The target was a phage protein.

Target sequence: MTLDEFKKSGLELEHDCIVIDDDNQTNIIKFWFEAVSTRDTNELIKVYVATDWAVEFSFNVMVDDTPETLIHMAESCIKDAYNDENV

Starting minibinder sequence: NPYSKAERKRLIAQINRQLAGLAERAREARRILAEGPSPDVEREKERVLETARQLRRERKALRA

All structures and binding effects here were predicted, not measured, and may be mistaken.

## Round 1: positions 45 and 57

In the binder's second helix, Lys45 was mutated to Tyr and Arg57 to Val. The starting design had no reliable placement on the target, so neither residue had known partners. The variant ranked worse. It also lacked a placement, leaving no contacts to explain the result.

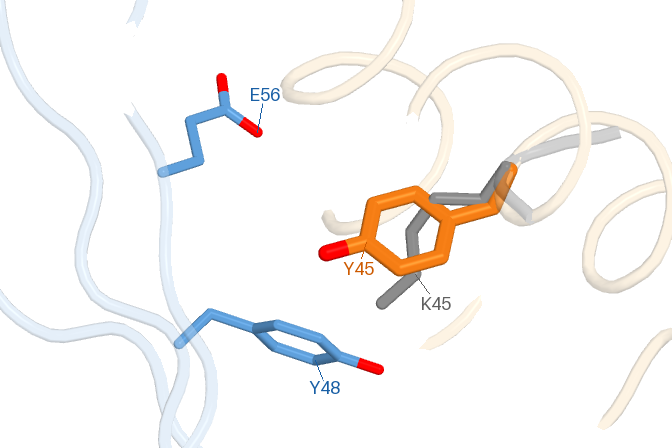
Lys45 to Tyr, with the old binder overlaid on the new pose, the old side chain gray, the new one orange, and target Tyr48 and Glu56 blue. Dashes in these pictures mark polar contacts in a single prediction; only those that persist from model to model count as bonds in the text.

## Round 2: positions 27 and 30

Arg27 to Ser and Arg30 to Asp replaced two first-helix arginines with no assignable contacts. Computed binding went down, and the starting design remained the parent. No dependable pose emerged, though losing positive charge may have been unfavorable against this acidic target.

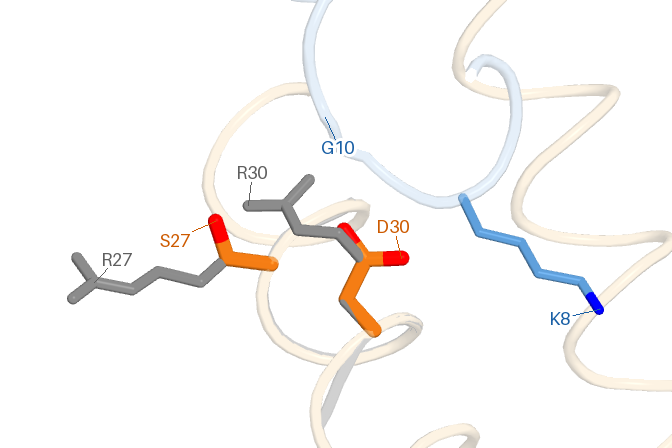
Arg27 to Ser and Arg30 to Asp with target Lys8 and Gly10, the old binder overlaid on the new pose.

## Round 3: positions 52 and 56

Ala52 to Leu and Arg56 to Phe put bulky hydrophobic groups on the second helix, at sites whose partners were unknown. The pair was predicted to be harmful and was dropped. The binding mode stayed unresolved, offering no structural explanation.

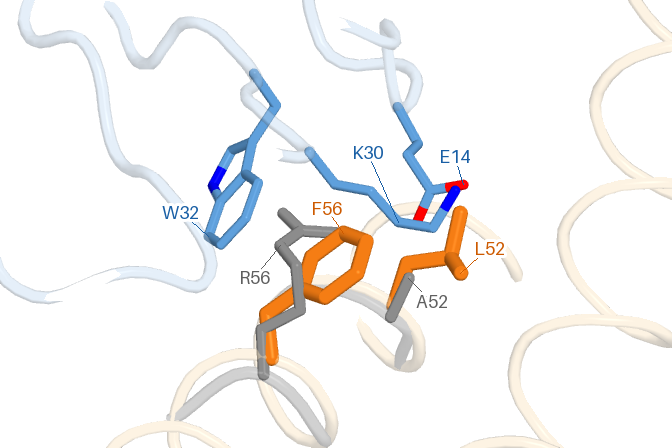
Ala52 to Leu and Arg56 to Phe with target Glu14, Lys30 and Trp32, the old binder overlaid on the new pose.

## Round 4: positions 26 and 53

Ala26 to Val and Arg53 to Val changed one residue in each helix, neither with established contacts. This design ranked worse than the parent. Its placement was uncertain too, but valine's branched side chain suits helices poorly, which may have contributed.

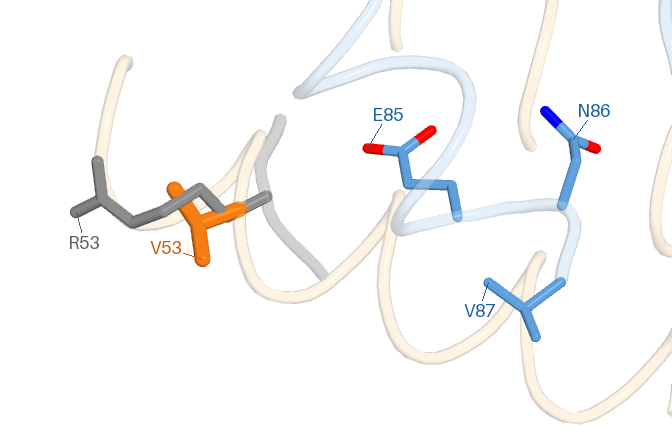
Arg53 to Val with target Glu85, Asn86 and Val87.

## Round 5: positions 60 and 63

Near the end of the second helix, Lys60 to Arg kept a positive charge and Arg63 to Gln removed one. Neither old residue had a defined partner. The modelled interface improved, and the variant became the parent.

The binder now had a credible pose, with Arg60 resting against target Asn83 and Gln63 grazing target Tyr82. Arginine's broad guanidinium group may have suited this helical patch better than lysine's amine, but the two mutations were not tested separately.

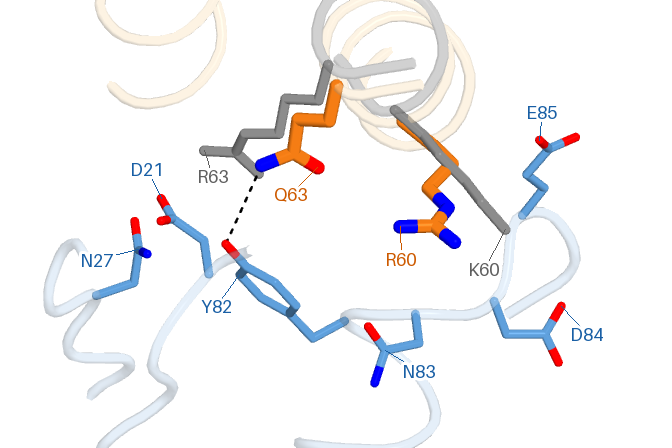
Lys60 to Arg and Arg63 to Gln with target Asp21, Asn27 and Tyr82 through Glu85.

## Round 6: positions 9 and 32

Lys9 to Asp and Ile32 to Glu placed acids at first-helix sites that made no consistent contact with the target. Predicted affinity fell sharply. The pose became uncertain, which direct contacts did not explain; weaker overall attraction to the acidic target or a disturbed binder fold was possible.

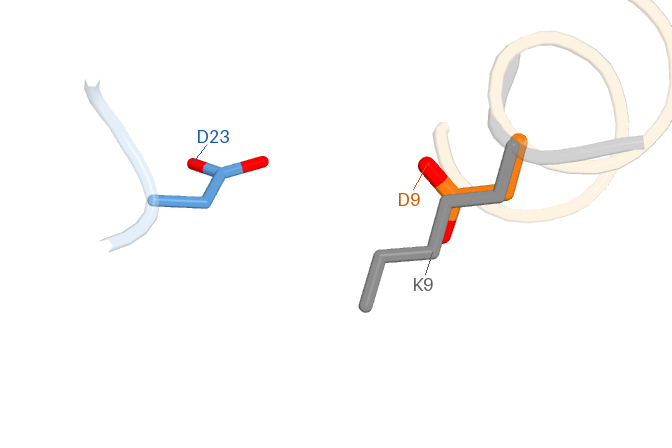
Lys9 to Asp, superimposed on the parent's pose, with target Asp23.

## Round 7: positions 9 and 60

The mutations were Lys9 to Tyr, outside the contact surface, and Arg60 to Tyr, where the arginine lay against target Asn83. The variant ranked far worse and could not be placed reliably. An aromatic ring may have been a poor substitute for arginine beside target Asp84 and Glu85, although the change at position 9 could also have mattered.

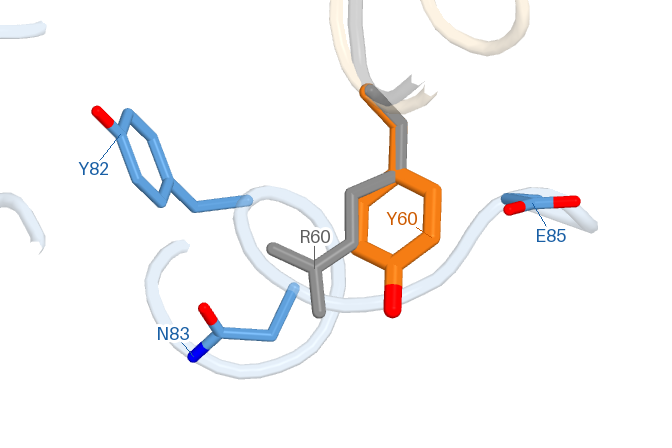
Arg60 to Tyr, superimposed on the parent's pose, with target Tyr82, Asn83 and Glu85.

## Round 8: positions 19 and 53

Leu19 to Asp altered a first-helix residue that brushed target Asp52, Trp53 and Ala54, while Arg53 to Glu altered one that leaned on target Val87. Computed binding dropped steeply, with no settled pose. A carboxylate at position 19 would plausibly be repelled by target Asp52 and offer little nonpolar surface to the neighboring tryptophan. The charge reversal at 53 may have added to the cost.

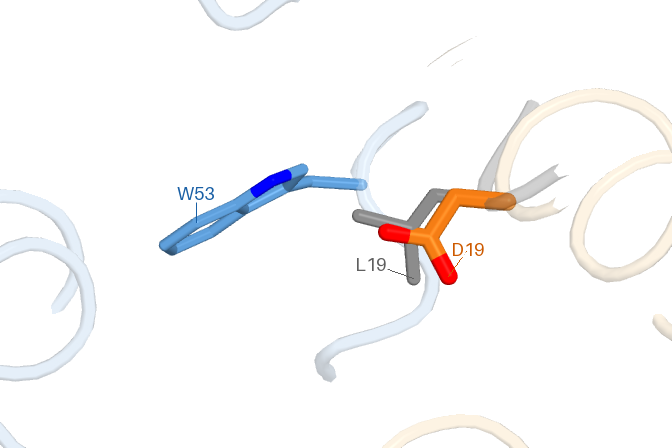
Leu19 to Asp, superimposed on the parent's pose, with target Trp53.

## Round 9: positions 26 and 45

Ala26 to Val was paired with Lys45 to Leu. The alanine had no regular partner, whereas the lysine formed a salt bridge with target Glu56. The modelled interface deteriorated badly and lost its defined arrangement. Removing lysine's particular fit to Glu56 was a likely contributor, though Val26 had also appeared in a poorer design in round 4.

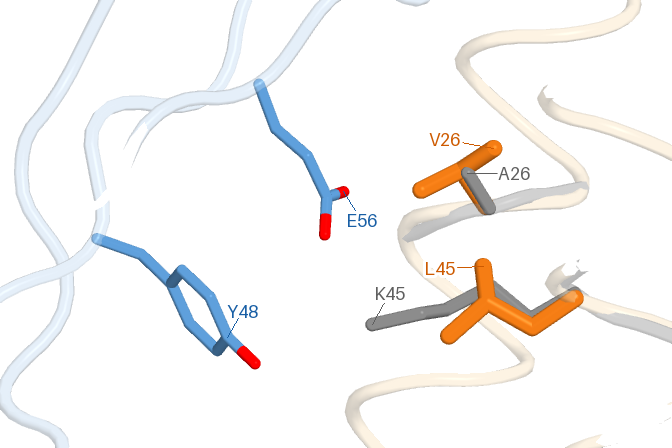
Lys45 to Leu and Ala26 to Val, superimposed on the parent's pose, with target Tyr48 and Glu56.

## Round 10: positions 19 and 56

Leu19 to Ala trimmed the side chain skimming target Asp52 through Ala54. Arg56 to Tyr replaced a residue that hydrogen-bonded to the backbone of target Trp53 and Ala54 and lay against Trp53 and Val55. Together they were predicted to be very harmful, and no clear pose remained. Tyrosine probably could not reproduce arginine's combination of a flexible stem and multiple hydrogen-bond donors, and Ala19 offered less packing surface.

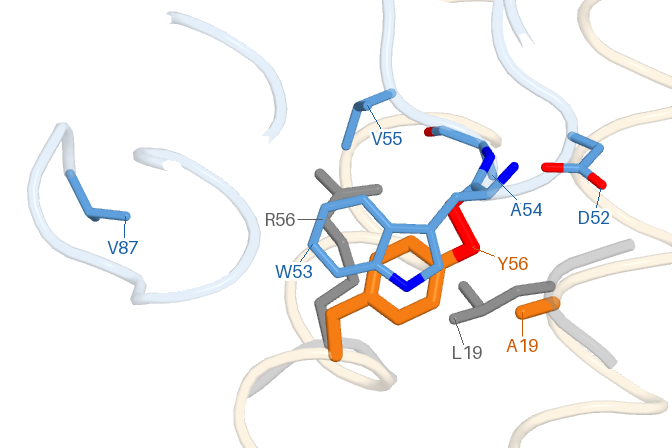
Arg56 to Tyr and Leu19 to Ala with target Asp52 through Val55 and Val87.

## Round 11: positions 23 and 59

Ala23 to Asp changed a first-helix residue nestled against target Asp52 and Ala54, and Arg59 to Ala shortened a second-helix residue lying on target Trp53. The design ranked far below the parent, its position on the target unclear. Asp23 may have crowded and repelled target Asp52, while Ala59 was probably too short to reach the tryptophan.

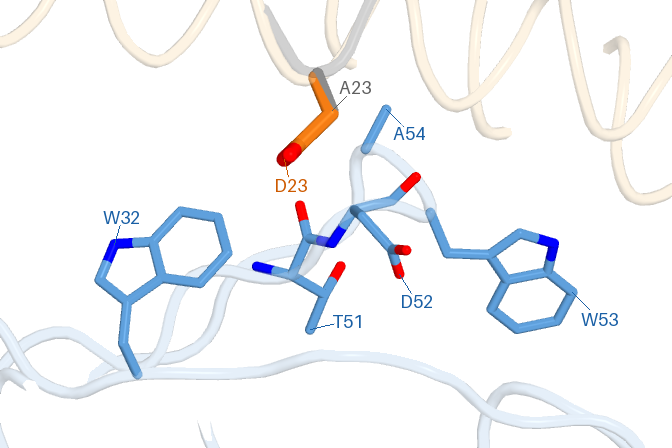
Ala23 to Asp, superimposed on the parent's pose, with target Trp32 and Thr51 through Ala54.

## Round 12: positions 45 and 63

Lys45 to Ile replaced the salt-bridge partner of target Glu56, and Gln63 to Arg restored the starting residue at a light contact with target Tyr82. A large fall in predicted affinity followed. New contacts could not be assigned, and since the lysine was removed too, this did not establish the value of Gln63.

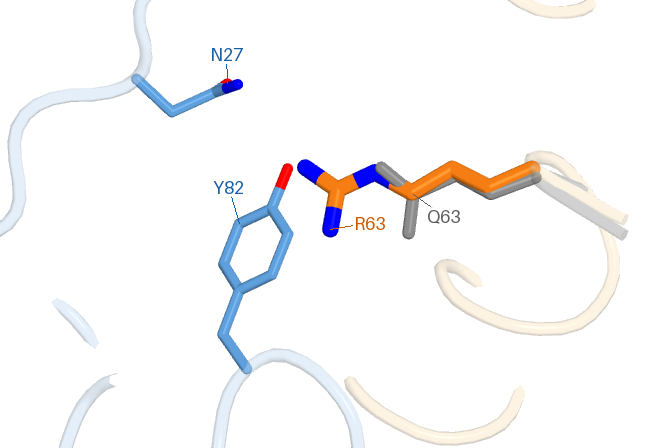
Gln63 to Arg, superimposed on the parent's pose, with target Asn27 and Tyr82.

## Round 13: positions 22 and 53

Leu22 to Met modified a marginal first-helix contact with target Ala54, and Arg53 to Tyr replaced the side chain resting on target Val87. Computed binding went down a long way, leaving no trustworthy pose. Methionine was the more conservative change, so losing Arg53 near the target's acidic end seemed the likelier cause, though this was not isolated.

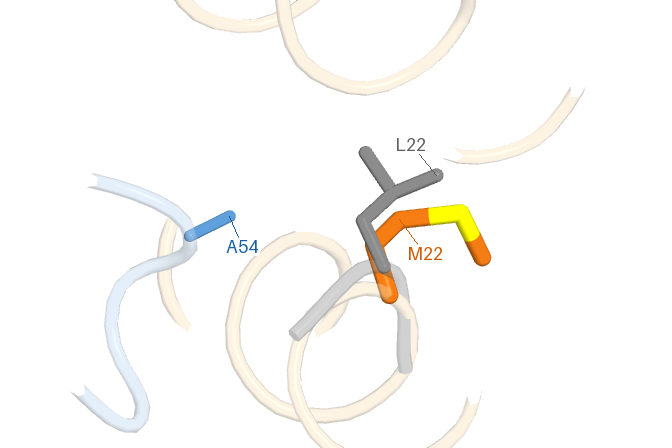
Leu22 to Met with target Ala54.

## Round 14: positions 9 and 45

Lys9 to Glu reversed a charge with no stable target partner, and Lys45 to Tyr put a ring where lysine had paired with target Glu56. The variant ranked much worse. Its binding mode was unresolved; the missing lysine contact and the reduced positive charge were both plausible reasons.

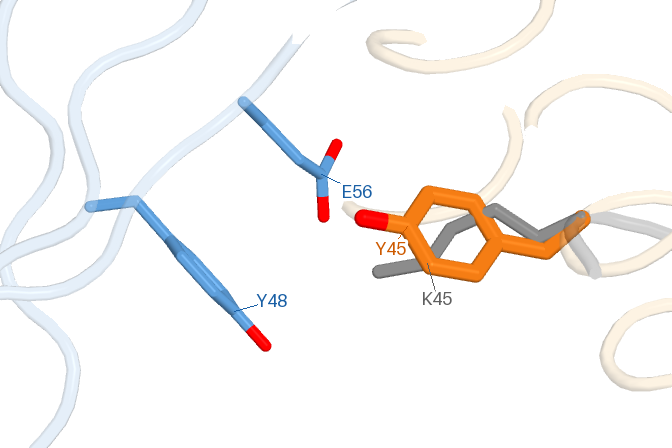
Lys45 to Tyr, superimposed on the parent's pose, with target Tyr48 and Glu56.

## Round 15: positions 19 and 52

Leu19 to Asn and Ala52 to Lys made two nonpolar binder residues polar. Both had lightly touched target Ala54, and the leucine also reached target Asp52 and Trp53. The modelled interface deteriorated severely, and the placement became doubtful. Asparagine may have sacrificed hydrophobic contact, while lysine may have been too large for the alanine's space.

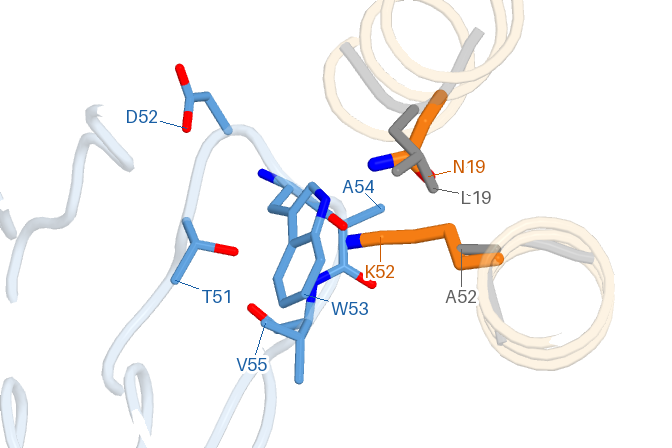
Ala52 to Lys and Leu19 to Asn, superimposed on the parent's pose, with target Thr51 through Val55.

## Round 16: positions 53 and 60

Arg53 to Ala and Arg60 to Lys replaced the arginines lying against target Val87 and Asn83, respectively. Predicted affinity fell, though less steeply than in the preceding round, and the pose was no longer secure. This was consistent with a preference for arginine over lysine at 60, but shortening residue 53 could equally have been responsible.

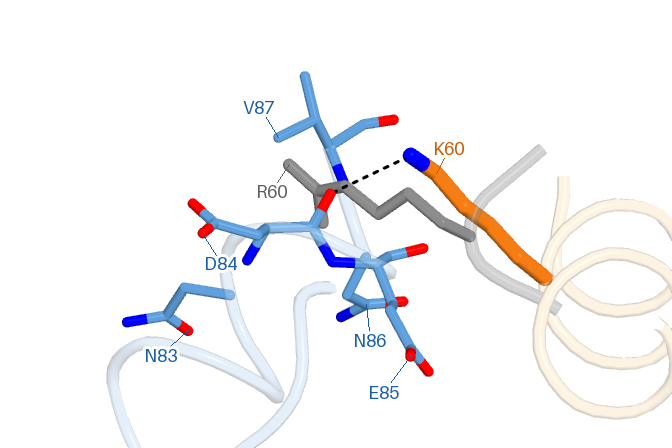
Arg60 to Lys with target Asn83 through Val87.

## Round 17: positions 53 and 57

Arg53 to Lys preserved the charge beside target Val87, while Arg57 to Glu reversed it at a glancing contact with target Asn86. The combination was predicted to be strongly harmful and gave no firm placement. Glu57 may have been repelled by the target's acidic tail, and lysine may not have matched arginine's packing.

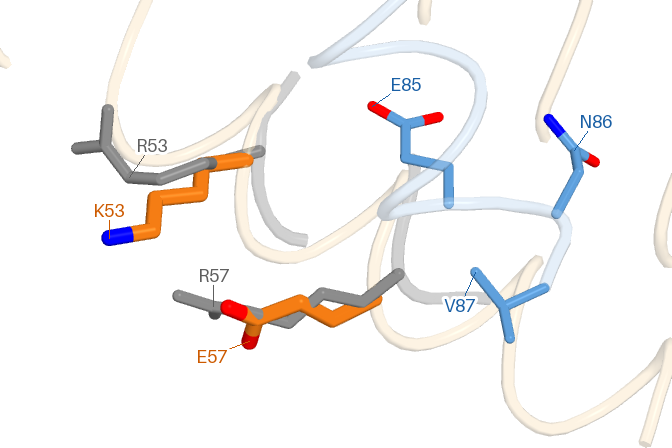
Arg53 to Lys and Arg57 to Glu with target Glu85, Asn86 and Val87.

## Round 18: positions 19 and 45

Leu19 to Asn, at the light contact around target Trp53, was combined with Lys45 to Arg, at the salt bridge to target Glu56. The design ranked far worse than the parent, still the one from round 5, and had no definite pose. Keeping the positive charge was therefore not enough. Losing the leucine may have been costly in itself, or the bridge may have needed lysine's geometry.

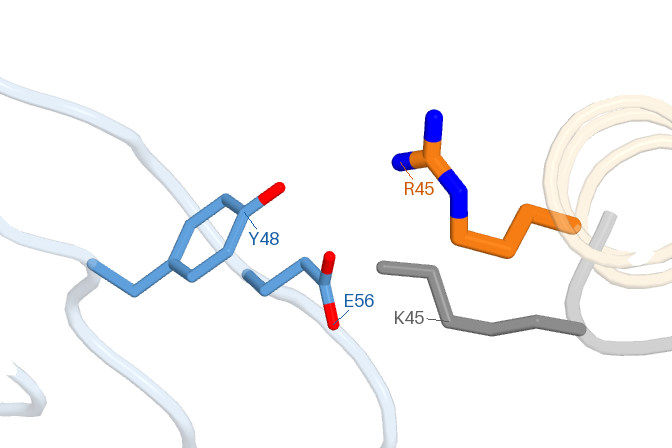
Lys45 to Arg, superimposed on the parent's pose, with target Tyr48 and Glu56.

## Round 19: positions 16 and 20

Asn16 to Asp and Ala20 to Lys changed residues one turn apart on the first helix. Asn16 had no persistent target contact, and Ala20 just reached target Asp52. Computed binding went up greatly, and both mutations were kept.

Asp16 now brushed target Trp53, and Lys20 still touched target Asp52 only lightly. Elsewhere, binder Arg59 gained a hydrogen bond to target Asn27. These modest changes did not fully explain so large a gain. Lys20 may have attracted target Asp52 or steadied the helix by pairing with Asp16, but neither mutation could be credited alone.

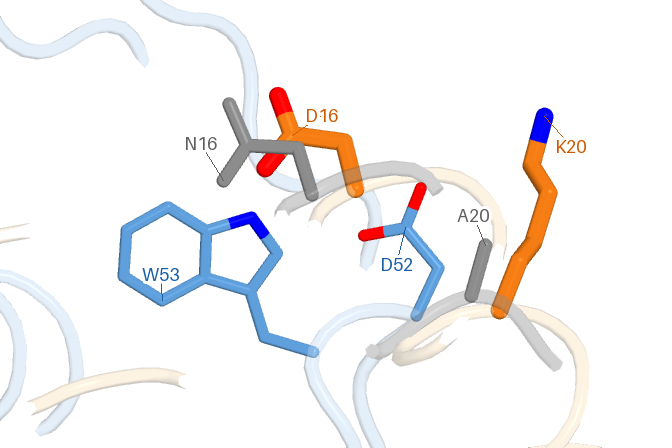
Asn16 to Asp and Ala20 to Lys with target Asp52 and Trp53.

## The resulting design

The best design came from round 19 and ranked far better than the start, with a confidently predicted interface. It carried Asn16 to Asp, Ala20 to Lys, Lys60 to Arg and Arg63 to Gln.

Final sequence: NPYSKAERKRLIAQIDRQLKGLAERAREARRILAEGPSPDVEREKERVLETARQLRRERRALQA

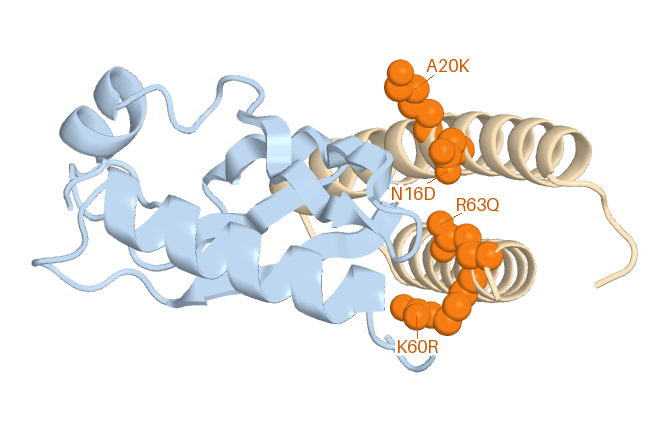
The final complex, with the target pale blue, the binder pale orange and the side chains that differ from the start as orange spheres.

## What the predictions favored

At the center, the predictions favored close packing around target Asp52, Trp53 and Ala54. Binder Leu19 supplied a hydrophobic side chain for Trp53, while the small Ala23 and Ala52 fitted against Ala54, with Ala23 also meeting Asp52. Binder Arg56 lay against target Trp53 and Val55 and hydrogen-bonded to the backbone of Trp53, Ala54 and Val87. Binder Arg59 also covered Trp53 and bonded to target Asn27.

On one flank, the modelled interface used long basic side chains against the target's strands. Binder Arg27 rested on target Trp32, and Arg30 lay against target Tyr48 while forming salt bridges with Glu34 and Glu56. Target Glu56 also paired with binder Lys45 and packed against Leu49. On the other flank, binder Arg53 met target Val87, Arg60 ran along target Asn83 through Glu85 and bonded to the Asn83 backbone, and the neutral, polar Gln63 hydrogen-bonded to target Tyr82.

Because all mutations came in pairs, individual preferences remained inferences. The predictions disfavored variants that shortened Leu19 or made it polar, put larger or charged groups at 23 or 52, or replaced Lys45 or the interface arginines. Added acids accompanied worse rankings whenever net positive charge fell. Overall, they favored a positively charged binder with leucine and alanines at its central contact, arginines and Lys45 around them, and both Asp16 with Lys20 and Arg60 with Gln63 kept together.